Designing a minibinder against a HIT domain-containing protein

The target is a HIT (histidine triad) domain-containing protein, and the sequence used here may represent just one of its domains.

Target sequence: MSTLFSKIAAGEIPSYKCAENDTFFAFLDINPVAPGHTLVIPRQEIDYIFDMSDEDIAAFQVFAKKVARALKQAFPCRKVGQAVIGLEVNHAHIHLIPMQSEADIDFKHHVKMSEDELKAASEKIQKAFQQL

Starting minibinder, 74 residues: RLSDYELRWLANVALREYAKENGYKDFYIEVEEIEEVEDYEDYDDIYEDEDGNVILIMRDEDGNYYKLTIKIKQ

The predicted pose of the binder on its target:
């Protein structure tokens, strides 16, 4: 059975797309810890990020870097934070979170974003990514 | 089995259409409770309870049923 994130990358489940290439896909977390909280995934269904080959994980991180640069342009933030956790969904993913302080990365506290706010956020990130 | 994270995600997807059809604009949803249930006549049903919560019944591919109690906020 394919994972939630595989279905999102395939377009079977709708998402707020931020960026993509042939190998990777980036979209908003709909229960974010901060505005602009973005998830980056391989399109290939890989459960554990550290089972990726050296070549694949390097490419994954390079793609995540480009997404983070788009986030930095799209959101007023001091830096984009990065986290790898992976216990909630069995599909490798990188969290990219615009932050003003480390307190902004608190997975026990979520911010309220409406459907229209999520749509606007993803469109802004897409535009920034395309201009890189 | 679906995790709480996966159920919350799928509830968000399902409730977007419901909320728009019922006149909500610029809303967000909060899942108040997730309960696995065994016997339910109407899976994938959406209705309101007496307290104004939206109730969503979901079934996963393994045949498990989940009852989600949800508030739609503007």
């Amino acid at each position: 059975m394919s994972t939630l994130f595989s279905k999102i990358a395939a377009g079977e489940i709708p998402s707020y797309k931020c960026a993509e290439n042939d190998t990777f896909f980036a979209f908003l977390d709909i229960n974010p810890v901060a505005p602009g909280h973005t998830l980056v995934i391989p399109r290939q269904e890989i459960d554990y990020i550290f089972d990726m080959s050296d070549e694949d994980i390097a490419a994954f991180q390079v793609f995540a870097k480009k997404v983070a640069r788009a986030l930095k342009q799209a959101f007023p933030c001091r830096k984009v934070g990065q986290a790898v956790i992976g216990l909630e969904v069995n599909h490798a993913h990188i969290h990219l979170i615009p932050m003003q302080s480390e307190a902004d990365i608190d997975f026990k506290h979520h911010v309220k974003m409406s459907e229209d706010e999520l749509k606007a956020a993803s469109e802004k990130i897409q535009k920034a990514f395309q201009q890189l | 089995r679906l995790s709480d994270y996966e159920l919350r995600w799928l509830a968000n997807v399902a409730l977007r259409e419901y909320a728009k059809e019922n006149g909500y604009k610029d809303f967000y949803i909060e899942v108040e409770e997730i309960e696995e249930v065994e016997d339910y006549e109407d899976y994938d049903d959406i209705y309101e309870d007496e307290d104004g919560n939206v109730i969503l019944i979901m079934r996963d591919e393994d045949g498990n049923y989940y009852k989600l109690t949800i508030k739609i906020k503007q």

The site on the target includes a hydrophobic patch formed by L4, F5, I8, P14, F27 and I30, along with the acidic D29 and E88. It extends to a charged stretch that contains K112, E115 and D116. The starting binder lays its first helix across the patch and meets the charged stretch mainly with the loop and strand that follow.

Each trial makes one or more substitutions in the running best, which at first is the starting design. Every structure and every gain, loss or tie described here is computed, not measured.

1. D26N is expected to make little difference. In a binder loop, D26 hydrogen-bonds to target S114 but also lies against target D116, another negative charge. Asparagine removes that repulsion, yet only grazes both residues. The benefit and the cost may cancel, and the starting design remains the running best.

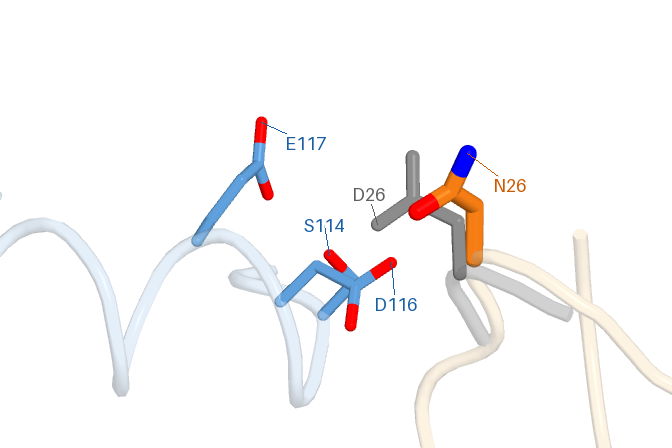
D26N beside target S114, D116 and E117, with the old side chain in gray, the new one in orange and target residues in blue. The close-ups each come from a single predicted structure, whose polar contacts are dashed; the discussion ignores those that don't recur across predictions.

2. E6K+Y28T+E61D is expected to hurt badly and is not kept. On the binder's helix, lysine at position 6 nearly loses the contact that glutamate makes with target L4. On the first strand, threonine at 28 rests on target S114, whereas tyrosine rests on K112. The shorter aspartate at loop position 61 still meets target M1 but loses the salt bridge to K7. Any of these changes could contribute.

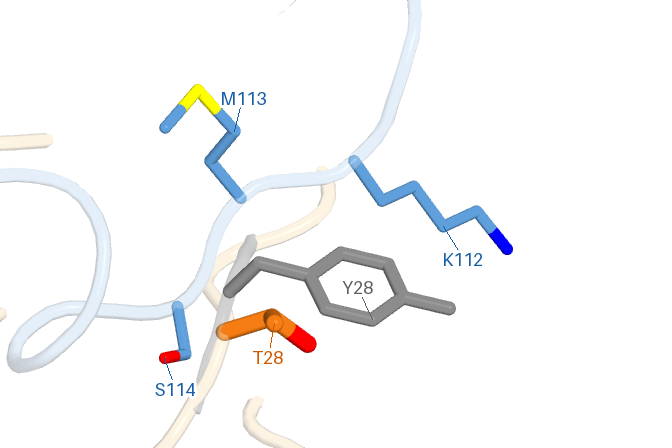
Y28T with target K112, M113 and S114.

3. With Y5Q+R16E+E61L, the design is expected to be severely hurt, so the running best stands. The binder can no longer be placed reliably on the target, which leaves only the old contacts to reason from. Binder Y5 nestles against target F5, D29, E88 and V89 and hydrogen-bonds to D29, while binder R16 and E61 form salt bridges with target E115 and K7. Glutamine lacks the ring, leucine lacks the charge, and glutamate at 16 may repel E115.

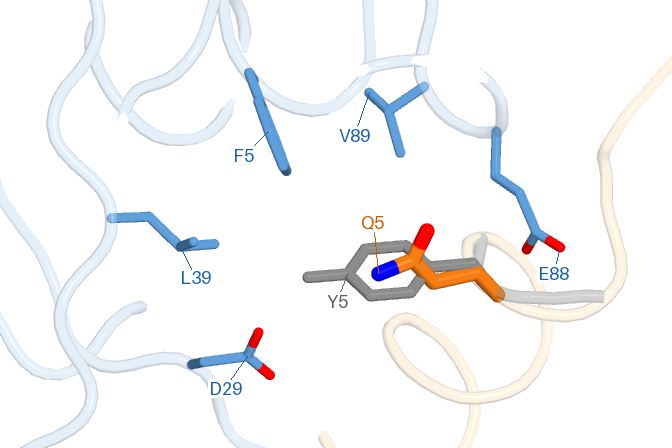
Y5Q with target F5, D29, L39, E88 and V89.

4. R8L+N12H+K73E is expected to help. Neither binder R8, on the first helix, nor K73, on the fourth strand, has a stable partner beforehand. Now L8 lies against target I30 and N31, and E73 forms a salt bridge with target K112. Binder H12 touches I30 as the asparagine does, and binder W9, D26 and Y28 also gain contacts. Added packing and a complementary charge are both plausible causes, and all three substitutions enter the running best.

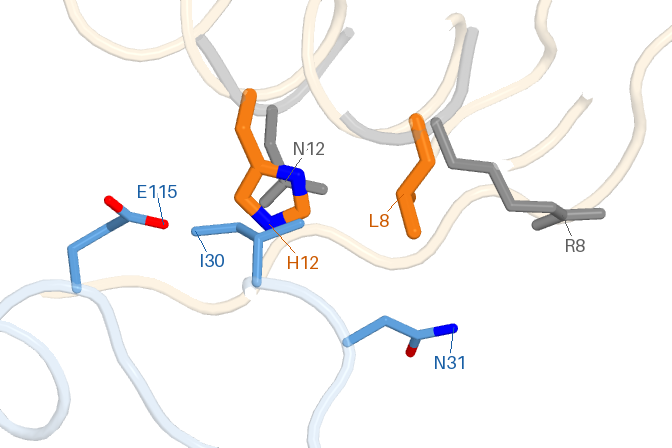
N12H and R8L with target I30, N31 and E115.

5. Together, Y5F+V13Y+F27Y are expected to hurt, and they are dropped. Phenylalanine at binder position 5 has no hydroxyl, and both the hydrogen bond and the packing with target D29 disappear. The new tyrosines at 13 and 27 preserve the existing contacts with target P14 and E115, respectively. Losing D29 is a likely cost, although binder R16 and Y28 give up some packing too.

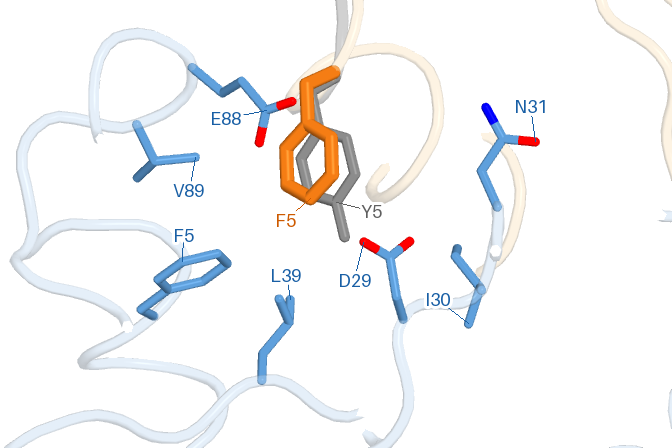
Y5F among target residues including F5, D29, E88 and V89.

6. F27L+E61R is expected to hurt a great deal, leaving the running best unchanged. The binder's loop residue F27 leans on target E115, and their backbones share a hydrogen bond. Leucine holds neither contact, and neighboring D26 loses its bond to the backbone of target D116. Binder position 61 touches target M1 with either side chain. The contacts therefore point toward a loosened loop around position 27, though the charge reversal at 61 may also matter.

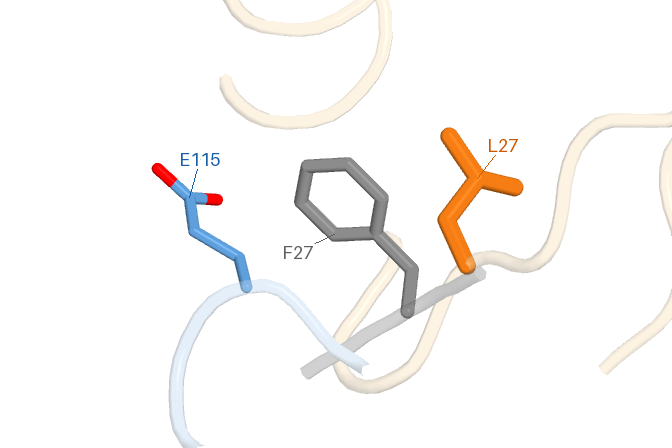
F27L with target E115.

7. The single substitution R16V is expected to help. Arginine at this helix position forms a salt bridge with target E115 and touches target Y16. Valine simply packs against E115, while binder H12 now rests on Y16 and hydrogen-bonds to it. Binder Y5 also gains target L4, although binder L8 draws away from N31. The smaller side chain may let the helix settle in a way that outweighs the lost salt bridge. V16 is carried forward.

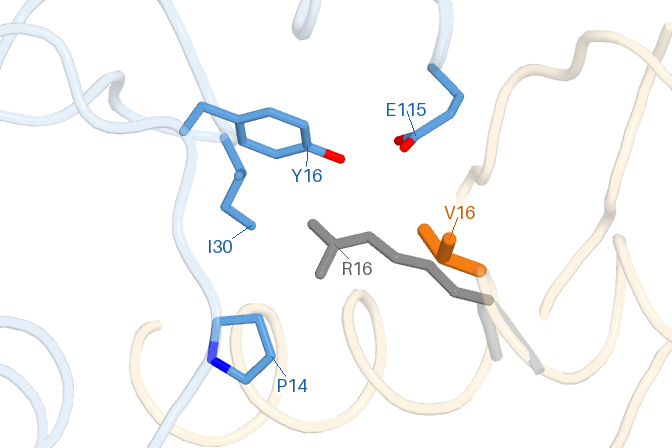
R16V with target P14, Y16, I30 and E115.

8. W9Y+E73W is expected to help, and both substitutions join the running best. Like tryptophan, tyrosine at binder position 9 sits against target L4, I8, F27 and I30 and hydrogen-bonds to the backbone of P14, but it exchanges target S15 for I13. At position 73, the salt bridge to target K112 gives way to packing, which suits a broad ring beside lysine's long side chain. The trial cannot show which change supplies the gain.

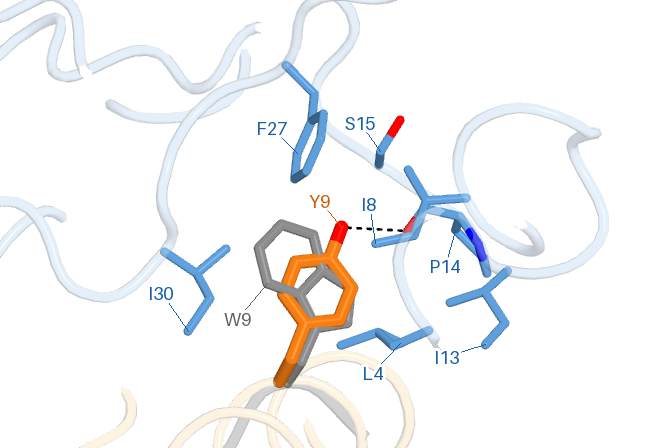
W9Y with target L4, I8, I13, P14, S15, F27 and I30.

9. For S3R+E6M+D26N, the expectation is that the set hurts, and none of it is retained. Binder S3, just before the helix, hydrogen-bonds to the backbone of target E88, whereas arginine finds no lasting partner. Methionine at 6 only brushes target L4. Asparagine at 26 keeps most of the loop's contacts but loses the bond to the backbone of target E115. Since D26N alone is neutral in trial 1, the other two substitutions are the likelier causes.

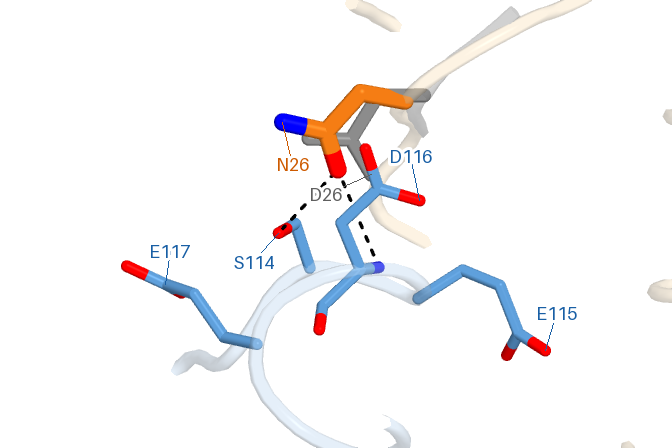
D26N with target S114, E115, D116 and E117.

10. Y5K+E6M+L10F is expected to hurt greatly, so the running best is unchanged. Of the tyrosine's partners on the target, lysine at position 5 retains only V89, and it forms no salt bridge with D29 or E88. Binder M6 still meets target L4, while binder position 10 moves from L4 to I13. The missing tyrosine is a probable cause: an opposite charge placed near acidic residues need not replace a well-fitted ring.

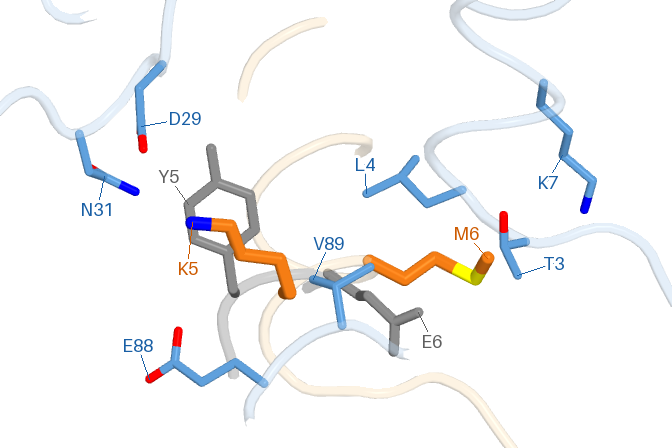
Y5K and E6M among target residues including L4, D29, E88 and V89.

11. Made alone in the current running best, D26N is expected to neither help nor hurt. Asparagine keeps the hydrogen bonds to target S114 and the D116 backbone. It sheds the repulsion from D116 but also the bond to the backbone of target E115, which again looks like an even trade. D26 stays, and the tie adds to the suspicion on S3R and E6M in trial 9.

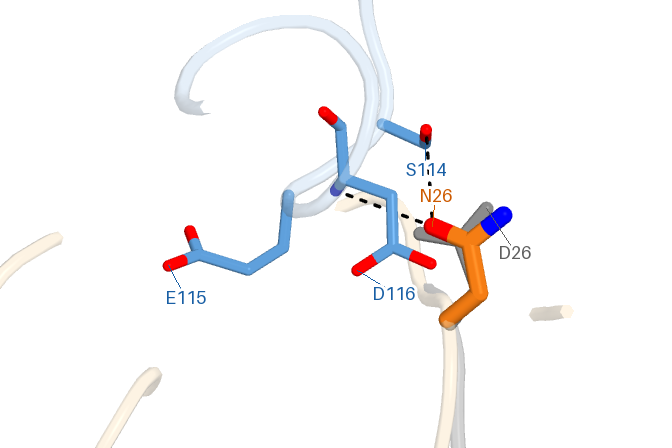
D26N with target S114, E115 and D116.

12. S3K+F27E+W73Q is expected to hurt and is set aside. Lysine at 3 trades the bond to target E88 for bonds to target N90 and the L87 backbone. Glutamate at 27 keeps the backbone pairing with target E115, but loses the ring's packing and brings two negative charges together. Glutamine at 73 scarcely reaches target K112. The new hydrogen bonds apparently do not make up for these losses.

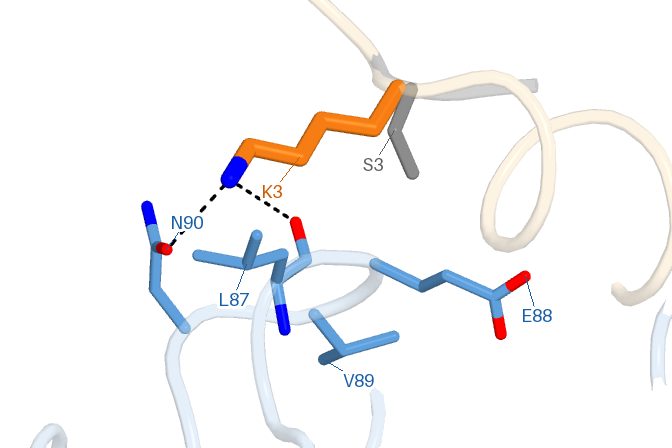
S3K with target L87, E88, V89 and N90.

13. The pair Y5V+F27N is expected to hurt. Valine at 5 still touches target E88 and V89 but falls short of target F5 and D29. Asparagine at 27 holds the backbone bond to target E115 without packing against it. Both changes remove an aromatic ring, and the reduced contact probably explains the result. Neither is kept.

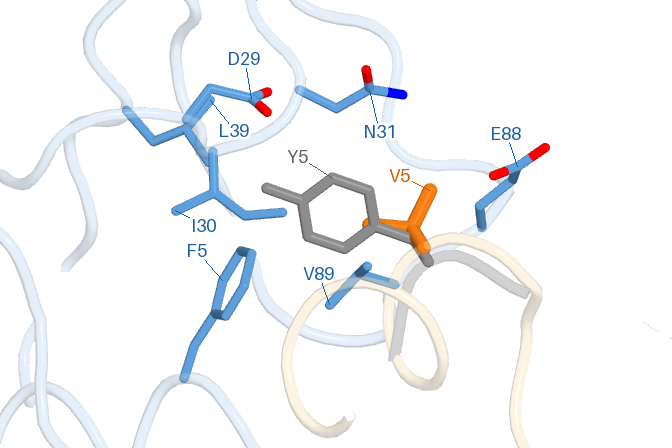
Y5V among target residues including F5, D29, E88 and V89.

14. From Y9F+K25D, no appreciable change is expected, and the running best stays. Phenylalanine at 9 loses the hydrogen bond to the backbone of target P14, but keeps the hydrophobic contacts and adds target S15. Binder loop position 25 loses only a glancing contact with target D116. Unless the two effects offset each other, the ring at position 9 matters more than its hydroxyl.

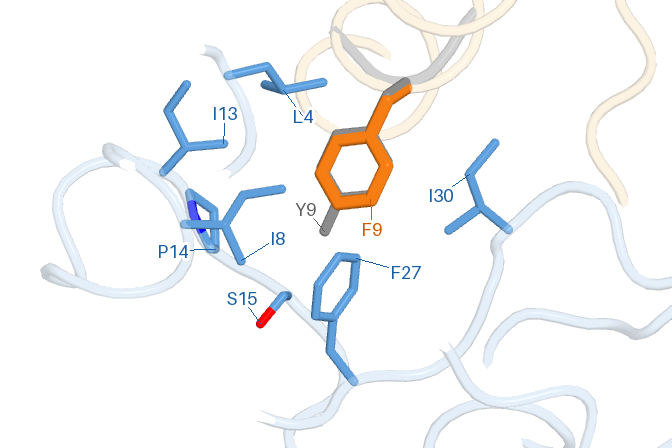
Y9F with target L4, I8, I13, P14, S15, F27 and I30.

15. S3T+L8P is expected to hurt and is not adopted. Threonine at 3 has a hydroxyl, yet fails to reproduce serine's bond to the backbone of target E88. Binder position 8 only skims target I30 and N31 before and after, but proline tends to distort helices. Such a distortion could explain why nearby binder Y5 loses its hold on target D29, although the change at position 3 could also be responsible.

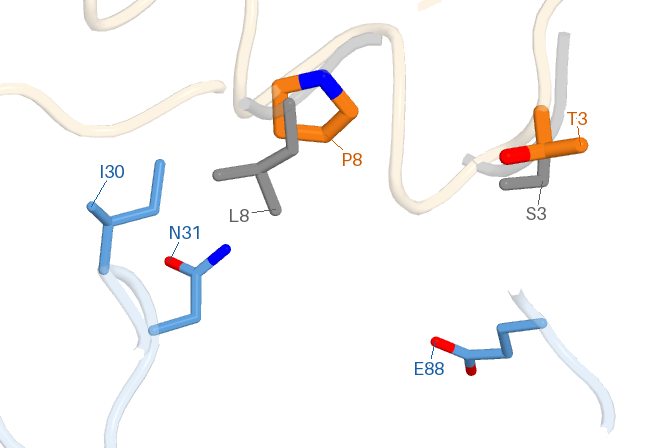
L8P and S3T with target I30, N31 and E88.

16. Y43E is expected to be neutral. This binder loop position makes no sustained contact with the target as either tyrosine or glutamate, which fits the lack of an effect. The running best keeps Y43.

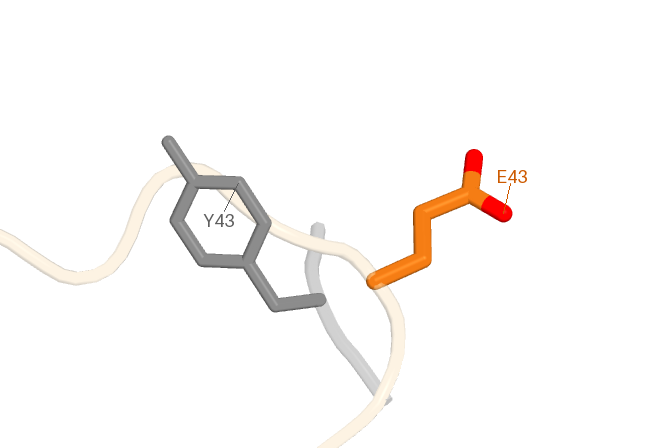
Y43E, with no target residue near enough to be drawn.

The best design overall is the one from trial 8, which carries R8L+W9Y+N12H+R16V+K73W relative to the start. It is predicted to be far better than the starting design, and its interface is modelled with confidence.

Final sequence: RLSDYELLYLAHVALVEYAKENGYKDFYIEVEEIEEVEDYEDYDDIYEDEDGNVILIMRDEDGNYYKLTIKIWQ

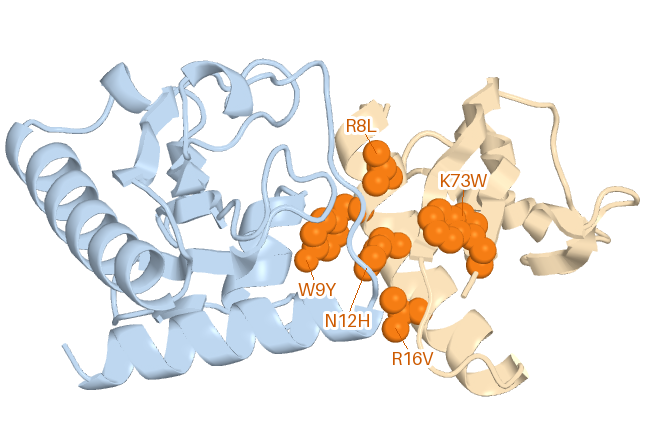
The whole final complex, with the target in pale blue, the binder in pale orange and side chains that differ from the start as orange spheres.

Against this target, the predictions favor a helix that brings two aromatic side chains to the hydrophobic patch. Binder position 5 is best served by tyrosine, whose ring meets target F5 and V89 and whose hydroxyl can bond to D29. Every design that replaces it fares worse, though always with other substitutions present. At position 9, tyrosine or phenylalanine appears to serve. Farther along the helix, compact valine is preferred to arginine at 16, the only gain traced to a single substitution, and it accompanies a histidine at 12 that bonds to target Y16.

Around the helix, the favored design uses serine at binder position 3 to bond to the backbone of target E88. It holds the target's S114 to D116 stretch with aspartate or asparagine at 26 and phenylalanine at 27, and surrounds target K112 with binder Y28, E30 and W73. On the evidence of combined substitutions, the predictions discourage nonaromatic residues at binder positions 5 and 27, replacing S3 or E6, placing acidic side chains beside target E115, and putting proline in the helix.